# Substitutions in a nanobody against a Pseudoalteromonas tunicata orphan protein

The target is an orphan protein from Pseudoalteromonas tunicata.

Target sequence: MSIAMASVMFCFNNLNKLQALTLQREVQSARYLQQNSTTQSPALFSGQIPLYEGQIDDIISFFIKQQLSVEQCQIVISGQKLQSSDGSTEPTVLPVPNIVNHMLKHIDCTLIIER

Starting nanobody, numbered sequentially along its chain: QVQLVESGGGLVQPGGSLRLSCAASGFTFSDALMNWYRQVPGQGLEWVTSITRSGRTHYADSVKGRFTVSRDNPKSTVSLQMNSLKPEDTGVYYCMAVLFDDDRKYHWGQGTQVTVSS

This is the structural model for those sequences.
């Protein structure tokens, strides 16, 4: 049996600097980093938030306050395969954590699965 | 059936205070993210404040330090204490609930008028 361990991040993309600073202040454990983009005139930032139940309301409140669009939002699930010496033909099973379903009910954004 | 009923609006002089109340029914109040919005003449609908299920608060920059949101879960009530009122605070104030276990996610009250005028 192969079980991936998952971490779940909620991300706000294309934030300006003031929004990024506000996110870090208003949402617990939020961090930001500057995006690399060939289309950027002003600097844009990705806000990154470890997603757990205690943060959903703060994330929704920030989304409303900053008038963000769903297209600026994504949930990133990062899994690490359990290592198997038998080869790579086994499918990777990555259960969708309940927190993802809870967040998508309110911000129906892109879900990204990442290694 | 979800109902939200705002009260406490009125006419007040600049610098005065008002306390708005929103009585909720038809859902488990402690499970809702509660918000206040206002419709200011000429500006459209503006978010004012949120209070989370755990009691954390968030405010629009224009009202920080003057407005205080609170909730009383046993009474199914969210309140907005408005101090140091300015003419630009004039508008219709709406209570809004975000529900996490209902197909209809957002529920609005009917609004209460706040007028700040000398």
């Amino acid at each position: 049996m192969s079980i991936a361990m998952a971490s779940v991040m909620f991300c706000f993309n294309n934030l300006n600097k003031l929004q990024a600073l506000t996110l870090q202040r208003e949402v617990q454990s939020a961090r930001y980093l500057q995006q690399n983009s060939t289309t950027q005139s002003p600097a844009l930032f990705s806000g990154q938030i470890p997603l757990y139940e205690g943060q959903i309301d703060d994330i929704i409140s920030f989304f409303i306050k900053q008038q963000l669009s769903v297209e600026q939002c994504q949930i990133v699930i990062s899994g690490q395969k359990l290592q198997s010496s038998d080869g790579s033909t086994e499918p990777t099973v990555l259960p969708v954590p309940n927190i993802v379903n809870h967040m998508l009910k309110h911000i129906d954004c892109t879900l990204i699965i990442e290694r | 059936q979800v109902q939200l009923v705002e009260s406490g609006g009125g006419l007040v002089q600049p610098g005065g205070s008002l306390r708005l109340s929103c009585a909720a029914s038809g859902f488990t109040f402690s499970d809702a993210l509660m918000n206040w919005y206002r419709q200011v003449p000429g500006q459209g609908l503006e978010w004012v404040t949120s209070i989370t299920r755990s009691g954390r608060t968030h405010y629009a920059d224009s009202v920080k330090g003057r407005f205080t949101v609170s909730r009383d879960n046993p009474k199914s009530t969210v309140s907005l204490q408005m101090n140091s009122l300015k003419p630009e605070d004039t508008g219709v104030y709406y209570c809004m609930a975000v529900l996490f276990d209902d197909d209809r996610k957002y529920h609005w009250g009917q609004g209460t008028q706040v007028t700040v005028s000398s």

Every structure and outcome here reflects how a prediction model sees the interface, and none comes from an experiment.

## Design 1: T52->R

The binder's T52, in CDR2, rests against target D57. Arginine here is disfavored by the calculation, and no reliable pose emerges. Although its charge complements the aspartate, it may be too long for the space.

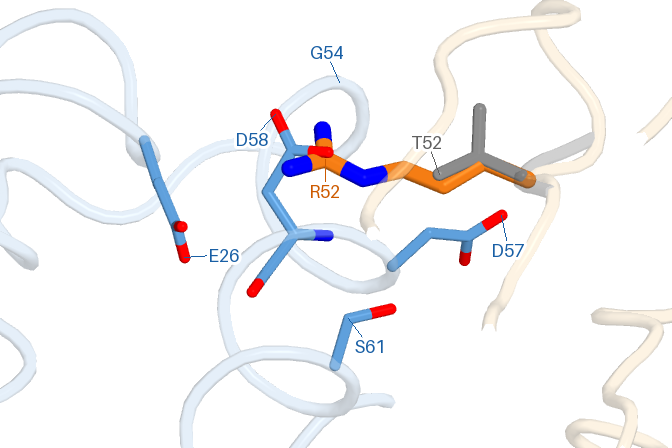
T52->R overlaid on the earlier pose, with the old side chain gray, the new one orange and target residues, including D57 and D58, blue. In every panel, a dashed line is a polar contact in that particular model; the description keeps to bonds found in a majority of the models.

## Design 2: F100->Y

In CDR3, the binder's F100 lies against target I56, D57, I60 and H106. With tyrosine the modelled interface improves, making this the current lead. Y100 keeps those contacts and adds a hydrogen bond to D57, suggesting that the site welcomes an uncharged polar group.

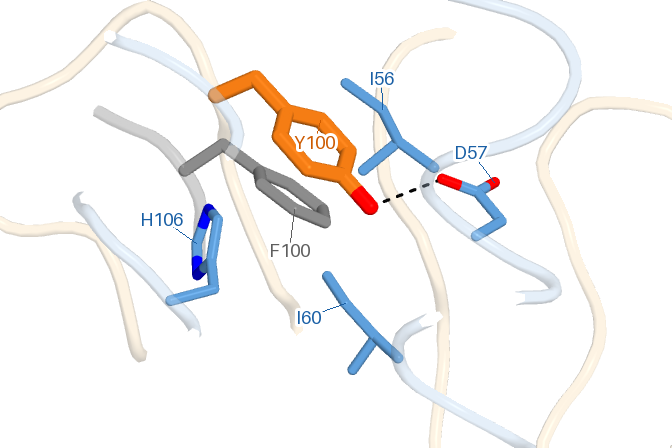
F100->Y beside target I56, D57, I60 and H106.

## Design 3: S50->N and K105->S

Binder S50 grazes target S61, while binder K105 leans on the target's own K105 and H106. The double substitution is predicted to bind more tightly, and both changes join the current lead. N50 hydrogen-bonds to S61, and S105 makes only faint contact. The new bond or reduced repulsion between lysines could explain the gain, but their effects cannot be separated.

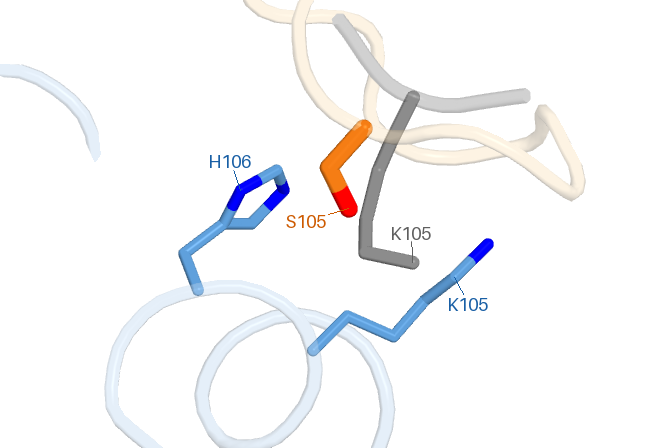
Binder K105->S beside target K105 and H106.

## Design 4: N50->L

Leucine replaces binder N50, the hydrogen-bond partner of target S61. The modelled interface deteriorates sharply. L50 sits against target S61 and I64, and binder S105 gains hydrogen bonds. However, binder L33 loses target D57, and binder R53 loses its salt bridge to target E53 and its backbone bond to D57. Leucine probably shifts the nanobody away from this acidic patch.

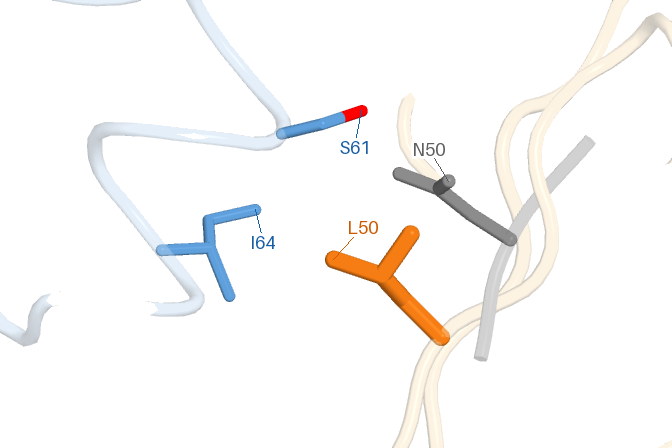
N50->L with target S61 and I64.

## Design 5: R53->I

Binder R53 forms salt bridges with target E53 and D57, and also meets D57 through packing and a backbone hydrogen bond. Isoleucine gives a far poorer predicted binder, with no dependable placement. A short, neutral side chain cannot pair with either carboxylate, which likely explains the loss.

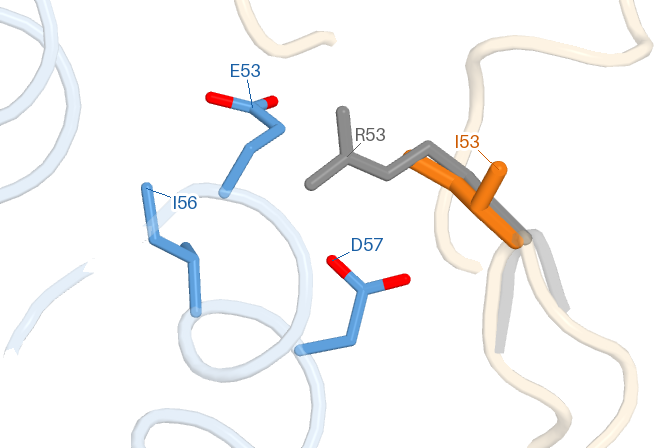
R53->I superimposed on the earlier pose, near target E53, I56 and D57.

## Design 6: D101->E

The binder's D101 only brushes target K105. Lengthening it to glutamate leaves predicted binding about the same, so the current lead keeps aspartate. E101 reaches target H102 with a hydrogen bond, whose benefit may be offset by the cost of restraining a more flexible side chain.

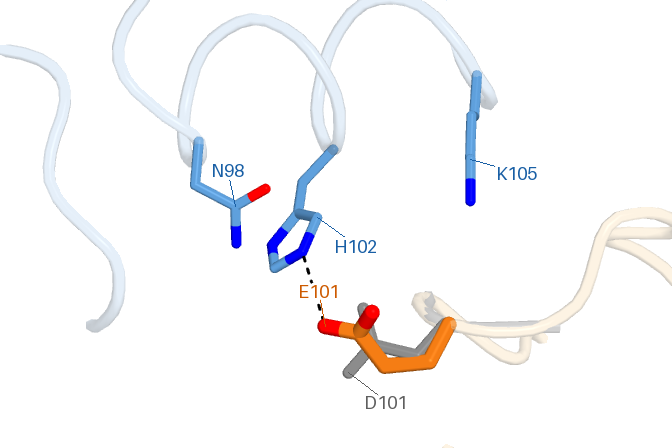
D101->E near target N98, H102 and K105.

## Design 7: N35->T

Binder N35, in CDR1, has just a glancing contact with target I64. The calculation strongly disfavors threonine and cannot place the nanobody with confidence. So slight a contact does not explain this; N35 may instead support the nanobody's own structure.

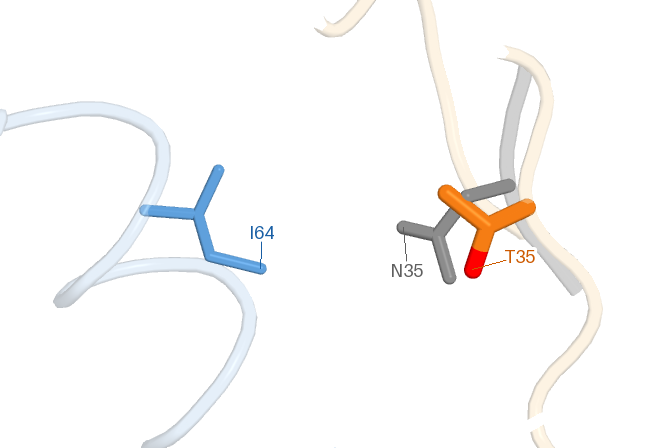
N35->T beside target I64.

## Design 8: Y100->S

In the current lead, binder Y100 packs against target I56, I60 and H106, hydrogen-bonds to D57 and has a backbone bond with target K105. Serine makes little difference to the prediction and is not kept. S100 scarcely reaches H106, while binder R104 now rests on target K105. Either that contact compensates, or the ring's packing matters less than it appears to.

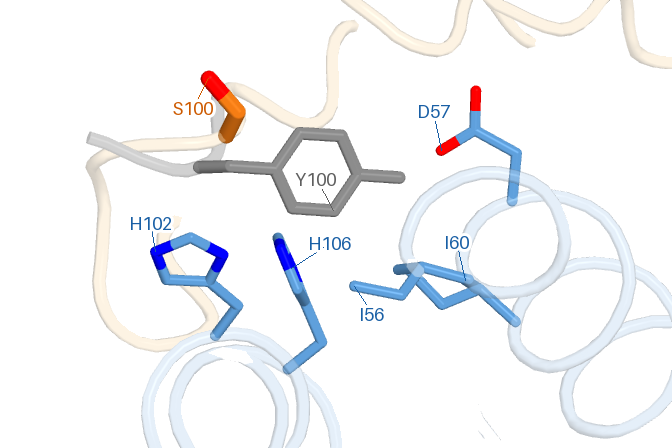
Y100->S among target I56, D57, I60, H102 and H106.

## Design 9: Y100->D

Aspartate now replaces binder Y100, with its ring packing and its bond to target D57. This design is predicted to bind more weakly. D100 retains the backbone bond with target K105 and hydrogen-bonds to target H106. Since small, neutral serine is tolerated, the likely problem is negative charge near D57.

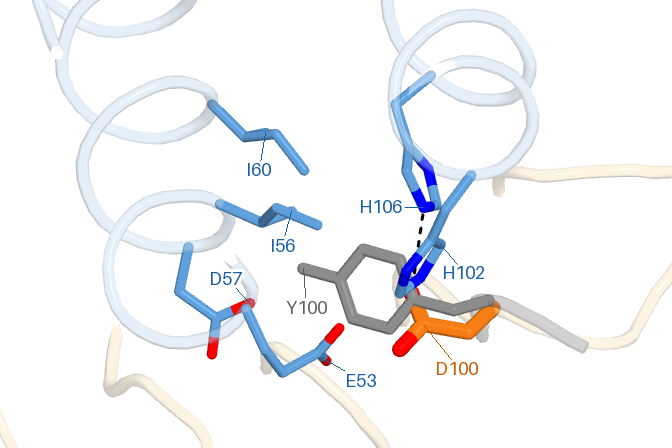
Y100->D with target residues including E53, D57 and H106.

## Design 10: L33->H

The binder's L33, in CDR1, nestles against target D57 and I60. With histidine, predicted binding is much weaker and the pose becomes uncertain. A rigid, polar ring probably cannot reproduce leucine's fit against the nonpolar I60.

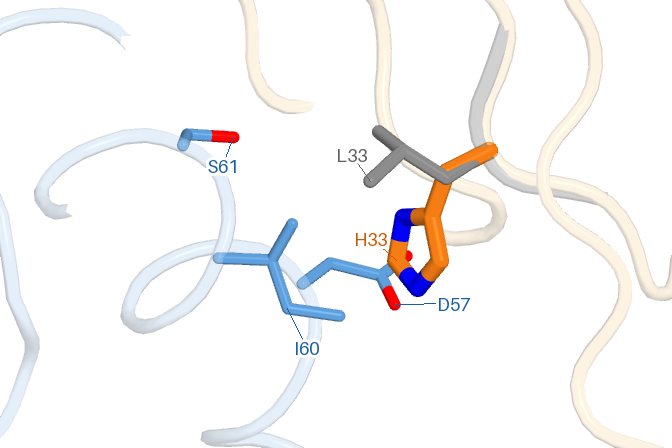
L33->H laid over the earlier pose, beside target D57, I60 and S61.

## Design 11: R53->Y and Y59->N

Binder R53 pairs with target E53 and D57, and binder Y59 has a backbone hydrogen bond to target K65. Together the substitutions are heavily disfavored by the calculation, which finds no convincing pose. Lost salt bridges are a plausible cause, given R53->I, though Y59->N may contribute.

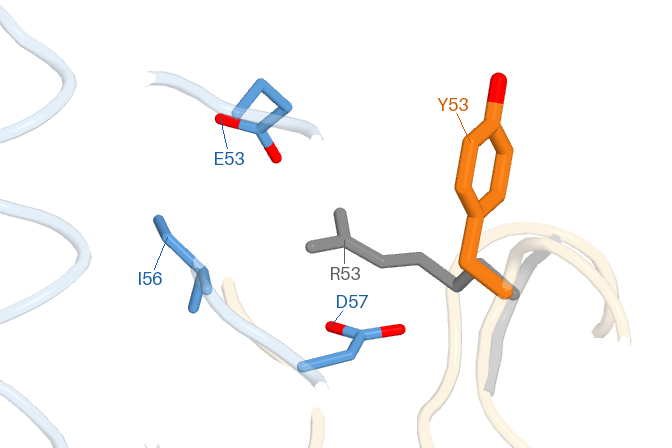
R53->Y placed on the earlier pose, near target E53, I56 and D57.

## Design 12: N35->M

Methionine takes the place of binder N35, which lightly touches target I64. The result is a much poorer predicted binder whose placement is unresolved. Both a branched and a longer replacement fare badly, hinting that asparagine's shape and polarity matter in a way the target contacts do not reveal.

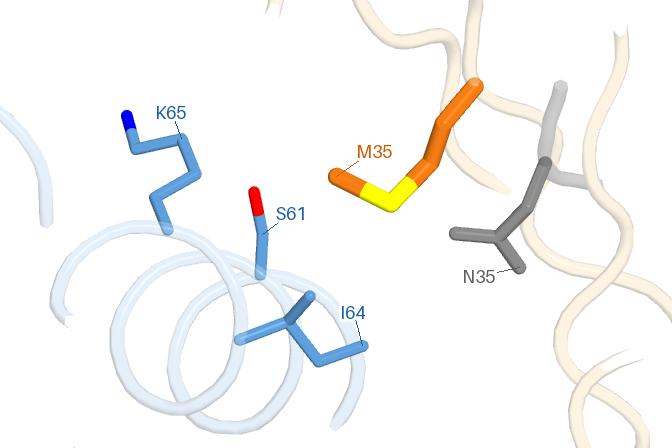
N35->M near target S61, I64 and K65.

## Design 13: N50->W and R53->L

Binder N50 bonds to target S61, while binder R53 bridges target E53 and D57. Predicted binding falls steeply with these substitutions, leaving no trustworthy pose. Both trade polar contacts for hydrophobic side chains at positions already sensitive to single changes, so either could be responsible.

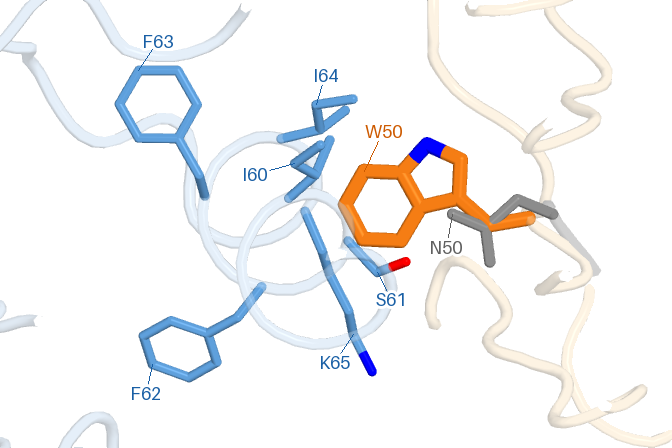
N50->W overlaid on the earlier pose, alongside target I60 through K65.

## Design 14: L33->Y and V98->Q

Binder L33 contacts target D57 and I60, and binder V98 lies against target H106. The modelled interface deteriorates greatly, and no new contacts can be assigned reliably. Tyrosine may fit poorly at position 33, as histidine seems to, but the effect of glutamine alone is unknown.

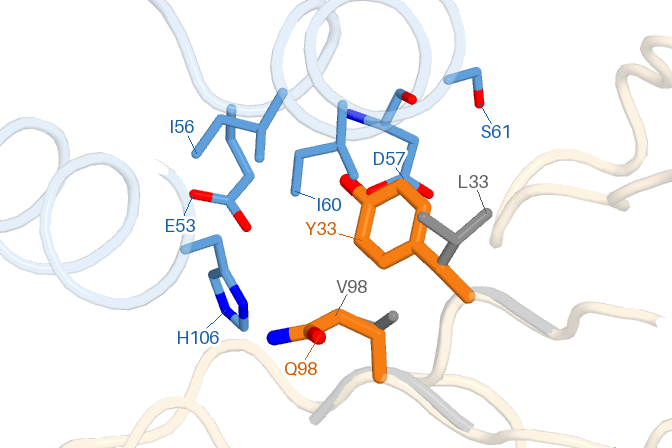
L33->Y and V98->Q superimposed on the earlier pose, with target residues including D57, I60 and H106.

## Design 15: Y100->H

Binder Y100 spans target I56, I60 and H106 and bonds to D57. With histidine, the nanobody is predicted to bind far more tightly and becomes the current lead. H100 hydrogen-bonds to target D57, H102 and H106, and packs against H102. Its compact ring can both donate and accept hydrogen bonds, which probably suits these polar neighbors better than tyrosine's bulk, serine's short reach or aspartate's charge.

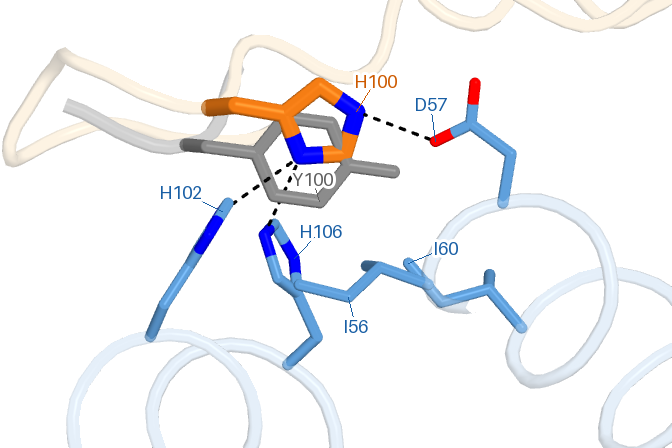
Y100->H among target I56, D57, I60, H102 and H106.

## Design 16: Y59->K and Y106->M

Binder Y59 bonds through its backbone to target K65, and binder Y106 skims target H106. The prediction is essentially unchanged, and neither substitution is carried forward. K59 preserves the backbone bond, while M106 has no persistent target contact. Neither tyrosine side chain seems to contribute much, though a new contact between binder R104 and target K105 could mask a loss.

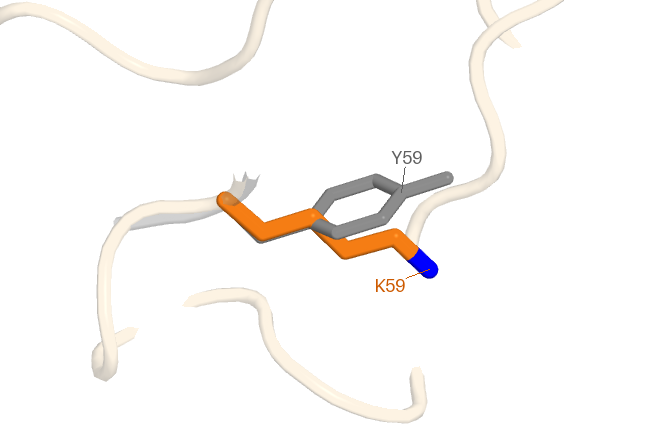
Y59->K, with no target residue close enough to draw.

## What this target wants from a binder

Design 15 is the best overall, combining S50->N, Y100->H (originally F100) and K105->S. It is a far better predicted binder than the starting nanobody, and its interface is modelled with confidence.

Final sequence: QVQLVESGGGLVQPGGSLRLSCAASGFTFSDALMNWYRQVPGQGLEWVTNITRSGRTHYADSVKGRFTVSRDNPKSTVSLQMNSLKPEDTGVYYCMAVLHDDDRSYHWGQGTQVTVSS

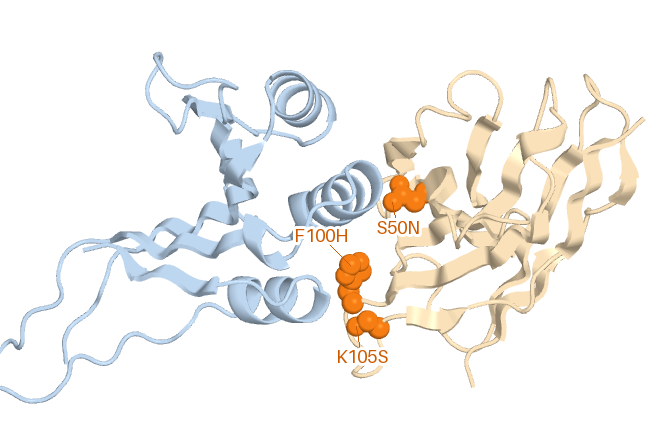
The final complex, with the target pale blue, the binder pale orange and side chains that differ from the start as orange spheres.

The predictions favor a binder that meets the target's acidic helix with well-placed positive charges. Binder R53 pairs with target E53 and D57, and binder R56 with target D58. Around them, binder L33 packs against target D57 and I60, binder W47 covers target I64 and K65, and binder H58 engages target E26, D58 and S61. The roles of R56, W47 and H58 rest on modelled contacts alone, since none is substituted.

Elsewhere, the calculation prefers compact polar side chains on the binder: histidine at 100 to link target D57, H102 and H106, asparagine at 50 facing target S61, and the original N35 and T52.

It disfavors replacing binder R53 with a neutral residue, and placing a ring at 33, a hydrophobic side chain at 50, arginine at 52 or an acid at 100. Even a residue with almost no target contact, such as binder N35, can be costly to change.